# A minibinder at the strand edge of GTP cyclohydrolase 1

The starting design is a 63-residue minibinder that pairs its first strand with a strand of its target, GTP cyclohydrolase 1, and rests its helix on the neighbouring surface. All structures and outcomes here come from a structure prediction model, not from measurement, and real binding may differ.

Target sequence: MIDPEKIEQGVRLILEGIGEDALRPGLKETPRRIAELYRDLFRGLDPSLPRPLSLIEGEEFDEMIALAGVPFHSMCEHHFLPFFGKAHIAYIPKEGRMTGLSDLARMLDLYARRPQIQERLTSQLADRIVETLTPQGVMVVLEAEHLCLSMRGIKKPGVPIVTSAVRGIFRKNAKTRQEFLSLIRLDGPGR

Starting binder sequence: NEERKKDLTKEDALEIALEIFQASSYPSMIVIVRAGLDPDRYWKVVLKRNPDGSIDYEMEFIG

Predicted structure:
């Protein structure tokens, strides 16, 4: 549960800790602004939000369902700096068990708006689909830029970090993976 | 099923990483492929495309 008063106090302490005057005009509203921003950036921690993914059962459908190029932002838990990019998600239903495309996007948002590491985020998305839909298979690919690498001089210019998770038939069947990969464009995290 | 519980092999991870890289236009890429059920165990594959079109790679297991 987000507590904006605690966030404001913490931000004031951070400003003092870096040697700034937290009361100077340029900074006096910063704790409040960050508390408001963090409500949005970390809304995935809100336990009152609906659990992502609702099972929808219908006619037998066993073709691939893919959501490609969905922008996302997250916070790297190591240094509390952002990483951002695009998510690509596919599953192949079993026995007509599906979910809505907006639910997939909401699931991504819910898991991404938390302190994260890219590898965990990728696995959580895949595992949630497996748990809810019990599909024939899932593949999730995230491509992202990490500000903690760029700003700390550990930068590898032009080198995206890509994580993947494969479940079910995607683990063993290269043709199935290639079908998904032909539907997506890995051309940069974008804006 | 025994396959559900085992880590992806080095060869499986490389295959997936190469498939992803070849689907992209990036001159280089770092691909992280989860080895199995443990999120702290994965293959890191660093790939780059040479001027002659060949692909070089390096792999490391983390876990």
């Amino acid at each position: 549960m987000i507590d904006p008063e605690k966030i404001e106090q913490g931000v004031r302490l951070i400003l003092e800790g870096i040697g700034e005057d937290a009361l100077r005009p340029g900074l006096k509203e910063t704790p409040r602004r960050i508390a408001e921003l963090y409500r949005d950036l970390f809304r995935g921690l809100d336990p009152s939000l609906p659990r992502p993914l609702s099972l929808i059962e219908g006619e037998e459908f066993d073709e691939m369902i893919a959501l490609a190029g969905v922008p996302f932002h997250s916070m790297c838990e190591h240094h509390f700096l952002p990483f951002f990019g695009k998510a690509h998600i596919a599953y192949i239903p079993k026995e007509g068990r599906m979910t809505g495309l907006s639910d997939l996007a909401r699931m991504l948002d819910l898991y991404a708006r938390r302190p994260q590491i890219q590898e965990r985020l990728t696995s959580q998305l895949a595992d949630r689909i497996v748990e809810t839909l019990t599909p024939q298979g899932v593949m999730v690919v995230l491509e992202a830029e990490h500000l903690c690498l760029s700003m700390r001089g550990i930068k590898k210019p032009g080198v995206p970090i890509v994580t993947s998770a494969v479940r079910g038939i995607f683990r063993k069947n290269a043709k199935t993976r290639q079908e998904f990969l032909s539907l997506i464009r890995l051309d940069g995290p974008g804006r | 099923n025994e396959e559900r519980k085992k880590d992806l092999t080095k060869e499986d991870a490389l295959e997936i990483a190469l498939e992803i890289f070849q689907a992209s236009s990036y001159p280089s890429m770092i691909v992280i492929v989860r080895a199995g059920l443990d999120p702290d165990r994965y293959w890191k594959v660093v790939l780059k495309r040479n001027p002659d079109g060949s692909i070089d790679y390096e792999m490391e297991f983390i876990g």

The binder's Ile30 and Ile32 form backbone hydrogen bonds with the target's Pro160, Val162 and Ser164. On the binder's helix, Ile16 and Ile20 meet target Val166 and Leu181, while Glu15 and Glu19 form salt bridges with target Arg177. The amino-terminal loop reaches target Arg171. Throughout, residues numbered above 63 are the target's and the rest are the binder's.

## The amino-terminal loop and the paired strand

Round 1 combines R4D and S28V, and predicted binding is far stronger, making this the running best. Arg4 has no stable partner, whereas Asp4 lies against the target's Arg167, forms a salt bridge with Arg171 and hydrogen-bonds to the Gly168 backbone. On the strand, Val28 rests on Val159, which serine only grazes. An acid plausibly suits this basic patch, although the two substitutions are not separated here.

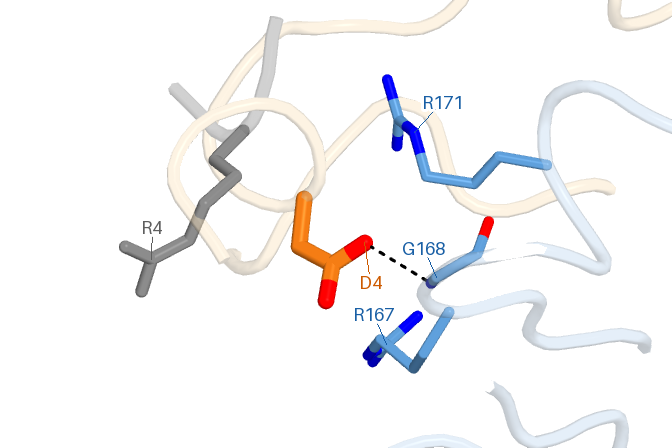
R4D, with the old side chain in gray, the new one in orange and target Arg167, Gly168 and Arg171 in blue. In every panel, a dashed line is a polar contact in that particular model; some don't hold up in repeat predictions, and the text doesn't count them.

With I32A and L37R in round 2, the design is less likely to bind, by the model. Ala32 loses isoleucine's packing against the target's Glu119 and Thr163, along with the backbone bond to Ser164. In the following loop, Arg37 gives up leucine's contact with Arg167, perhaps through charge repulsion. Neither substitution is kept.

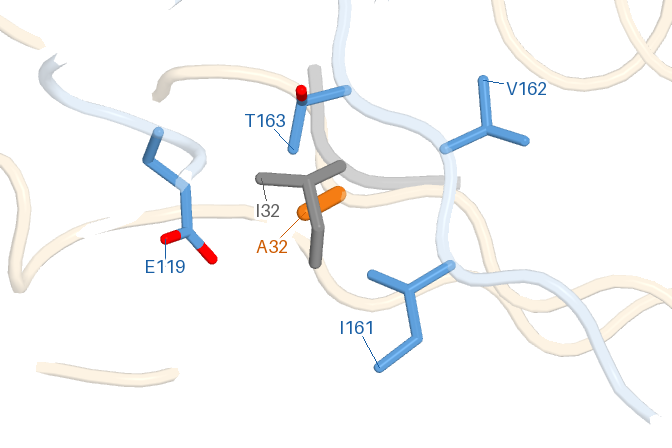
I32A beside target Glu119, Ile161, Val162 and Thr163.

Round 3 introduces D4K and M29F, and predicted binding is far weaker. Lys4 keeps none of aspartate's contacts, while Phe29 touches the target's Pro160 and Val162 just as methionine does. The charge reversal beside the target's arginines seems the likelier cause, though the binder's Ile30 also loses its backbone bond to Pro160.

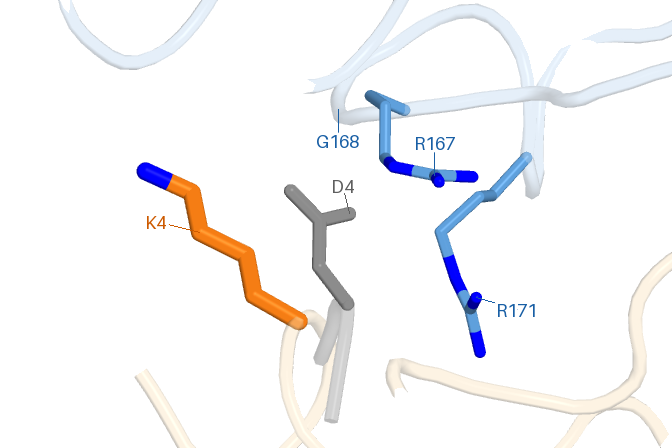
D4K near target Arg167, Gly168 and Arg171.

In round 4, V28S, V31L and I32N give stronger predicted binding, and all three pass into the running best. Position 28 returns to its lightly engaged serine. Leu31 presses on the target's Val162 and Thr163, where valine scarcely reaches Val162, and Asn32 trades nonpolar packing for a hydrogen bond to Glu119 while preserving the strand pairing. Elsewhere, Asp12 gains a salt bridge to Lys172, Ile20 meets Met139 and Ser25 bonds to the Leu186 backbone, although Asp4 loses its salt bridge. No single substitution can be credited.

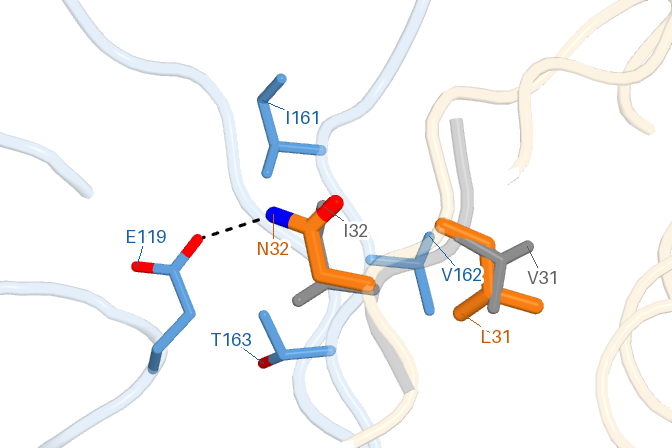
I32N and V31L with target Glu119, Ile161, Val162 and Thr163.

D4N alone, in round 5, weakens predicted binding, so Asp4 stays. Asparagine preserves both the packing on the target's Arg167 and the hydrogen bond to Gly168, and the contacts therefore do not explain the loss. Longer-range attraction between the acid and the nearby arginines would fit the results at this position.

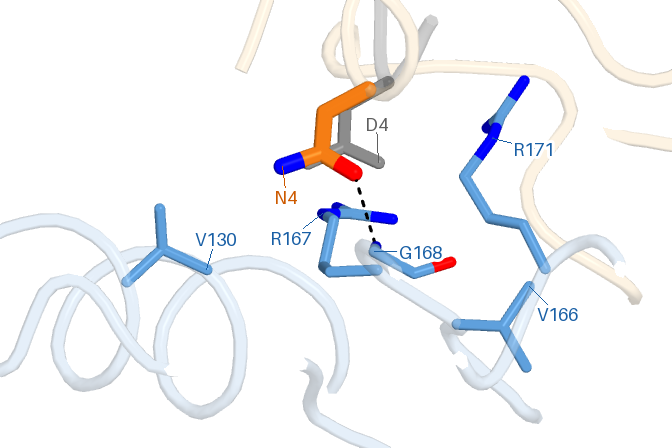
D4N among target Val166, Arg167, Gly168 and Arg171.

## The helix and the loop that follows it

Round 6 pairs E15Q with I20V, and the model finds the variant less likely to bind. Neutral Gln15 cannot maintain glutamate's salt bridge with the target's Arg177. The shorter Val20 still reaches Leu181 but no longer Met139. Either loss could matter, and both substitutions are dropped.

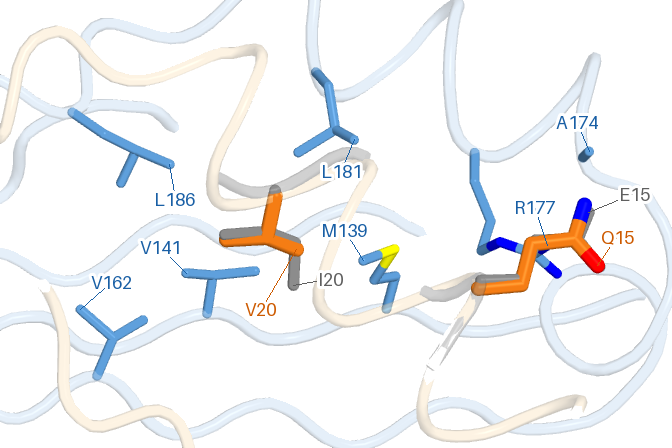
I20V and E15Q with target Met139, Ala174, Arg177 and Leu181.

Round 7 brings D4Y, S24M and I30M together, and predicted binding becomes far weaker. Tyr4 loses aspartate's hold on the target's Arg167 and Gly168. Met24 contacts Glu143 instead of Leu186, and its neighbours Ser25 and Tyr26 also let go of Leu186. On the strand, Met30 forfeits packing on Val159 and the backbone bond to Pro160. With several regions disturbed, the loss cannot be assigned to one.

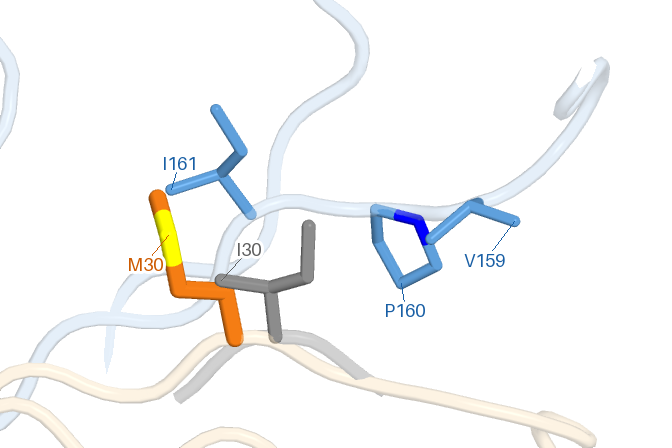
I30M alongside target Val159, Pro160 and Ile161.

S24F and S28I, in round 8, leave the design less likely to bind, by the model. Phe24 exchanges serine's contact with the target's Leu186 for Val141, Glu143 and Ile184, and Ile28 settles against Val159. However, Ser25 loses its backbone bond, Asp12 its salt bridge and Ile16 its contact with Val166. Taken with Met24, this suggests that bulk at position 24 displaces the loop, though neither substitution is tested alone.

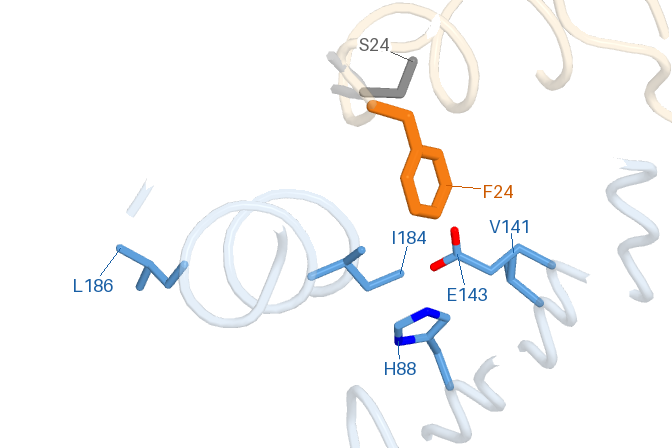
S24F near target Val141, Glu143, Ile184 and Leu186.

Round 9 tests I20P, and predicted binding is far weaker. Ile20 sits against the target's Met139 and Leu181, but the proline variant cannot be placed on the target with confidence. Proline lacks the backbone amide hydrogen that a helix uses, so it probably distorts the helix as well as removing hydrophobic packing. The round 4 design remains the running best.

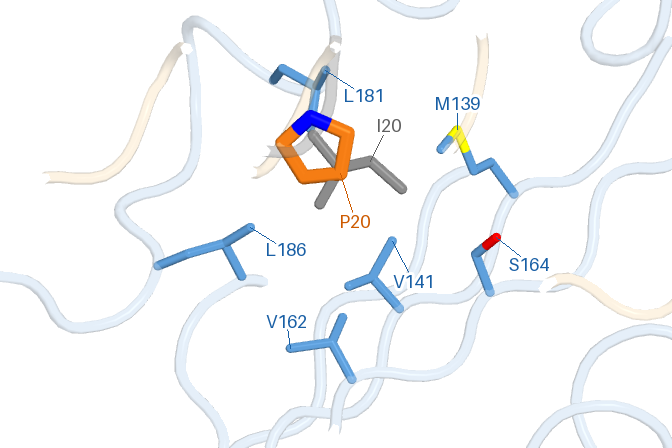
I20P with target Met139, Val141, Val162 and Leu181.

## Along the strand and its flanking contacts

In round 10, R34L makes the design far more likely to bind, by the model, and is carried forward. At the end of the binder's strand, Arg34 hydrogen-bonds to the target's Ser123 and forms a salt bridge with Asp127, but also lies close to the positive Arg167. Leu34 retains the backbone bond to Ser164 and nestles among Glu119, Thr122, Ser123, Ser164 and Ala165. The adjoining loop engages too: the Gly36 and Leu37 backbones bond to Arg167 and Ser123 respectively, and Pro39 meets Glu119. Close packing and relief of charge repulsion apparently outweigh the lost polar interactions.

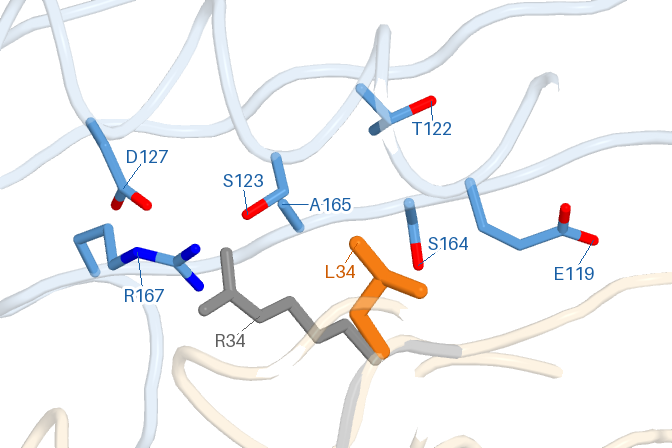
R34L among target Glu119, Thr122, Ser123, Asp127, Ser164, Ala165 and Arg167.

Round 11 combines N1Q and I30Y, with predicted binding essentially unchanged, and neither is kept. The binder's first residue only brushes the target in either form. Tyr30 adds Lys155 and Ile161 to isoleucine's contact with Val159 but loses the backbone bond to Pro160, so gain and loss may cancel.

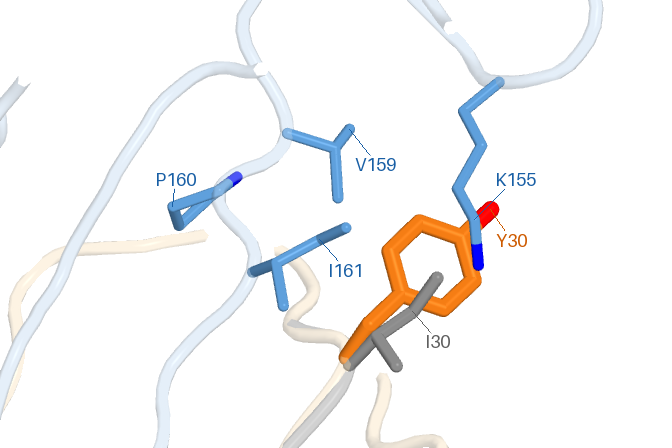
I30Y beside target Lys155, Val159, Pro160 and Ile161.

With K6A, D12E and S28E in round 12, the variant is about as likely to bind, by the model, and the running best stands. Position 6 bonds to the target's Arg171 through its backbone, which alanine can also do. Glu12 shifts the helix's salt bridge from Lys172 to Arg171, and Glu28 leans on Val159, which serine hardly touches, without evident net benefit.

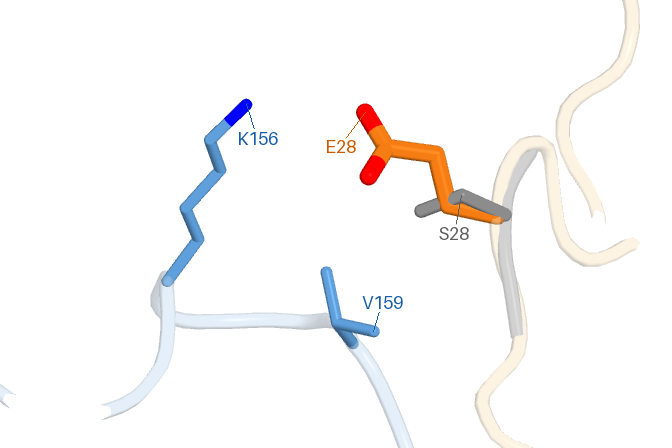
S28E near target Lys156 and Val159.

Round 13 introduces E3K and I16T, and predicted binding is far weaker. In the running best, the Glu3 backbone bonds to the target's Arg171, and Ile16 lies against Val166 and Arg177. The variant has no reliable placement, so its contacts are unknown. A positive charge near the basic patch could be responsible, as could a smaller, polar residue on the helix's packing face.

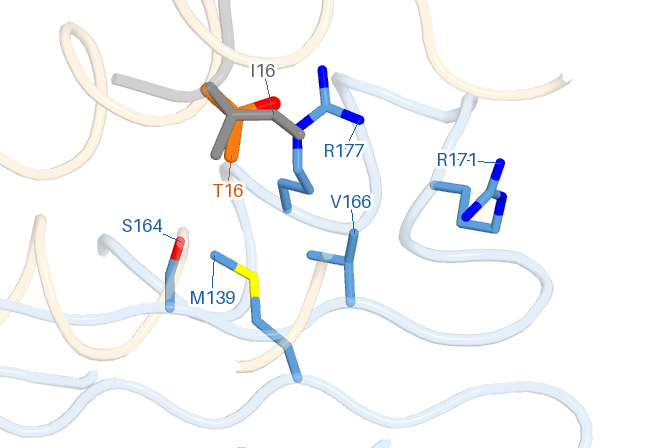
I16T, with the variant laid onto the earlier design's pose, near target Met139, Val166, Arg171 and Arg177.

Y26A and L31V, in round 14, leave predicted binding about the same and are not adopted. Alanine removes the loop tyrosine's hydrogen bonds to the target's Glu143 and Gly188 and nearly all its packing, while Val31 keeps Val162 but loses Thr163. New contacts from Ile20 and Ser24 to Leu186 may compensate, or Tyr26 may contribute less than its extensive contacts suggest.

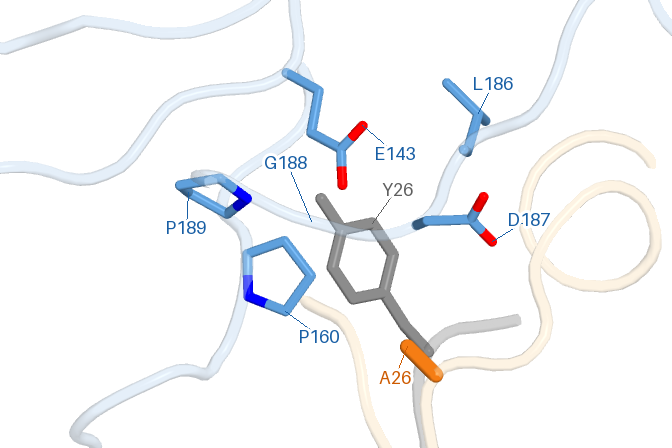
Y26A with target Glu143, Pro160, Leu186, Asp187 and Gly188.

Round 15 isolates L31V, and predicted binding again holds level, so Leu31 stays. Valine touches the target's Val162 without reaching Thr163. That extra reach appears dispensable, which hints that the gain in round 4 owes more to the other substitutions.

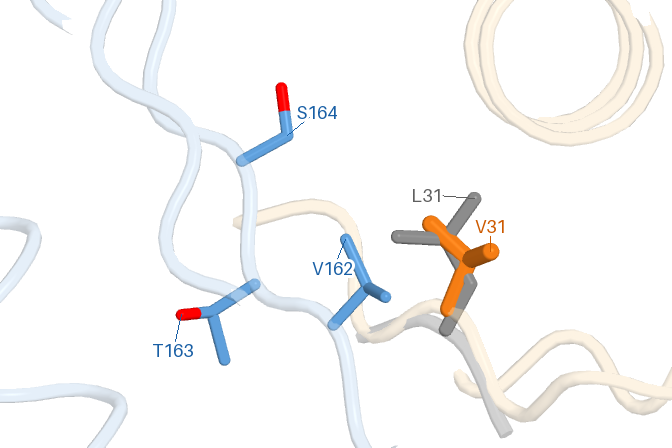
L31V against target Val162, Thr163 and Ser164.

## The interface as a whole

The best design overall is that of round 10. It differs from the start by R4D, V31L, I32N and R34L, its predicted binding is far stronger, and its interface is modelled with confidence.

Final binder sequence: NEEDKKDLTKEDALEIALEIFQASSYPSMILNVLAGLDPDRYWKVVLKRNPDGSIDYEMEFIG

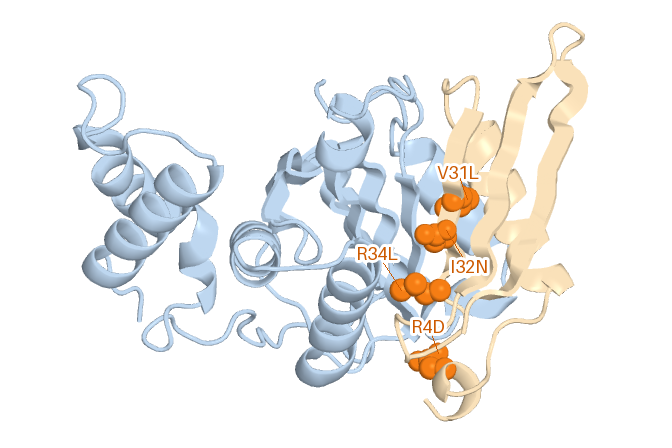
The final complex, with the target in pale blue, the binder in pale orange and side chains that differ from the start as orange spheres.

The predictions favor a binder whose strand pairs with the target's Pro160, Val162 and Ser164 through the backbone at positions 30, 32 and 34. The clearest side-chain preferences, each supported by a single substitution, are leucine over arginine at 34 and negatively charged aspartate at 4, beside the target's Arg167 and Arg171. Combined substitutions point more tentatively to asparagine at 32 for the target's Glu119, isoleucines at 16 and 20 on the helix face, an acid at 15 for the target's Arg177, and a small residue at 24. Positions 1, 6, 12, 26, 28 and 31 appear more tolerant, and 30 accepts tyrosine.

The predictions disfavor proline at 20 in the helix and positive charge near the target's Arg167 and Arg171. With less certainty, they also argue against bulk at 24, alanine at 32, and smaller or polar replacements for the helix's isoleucines.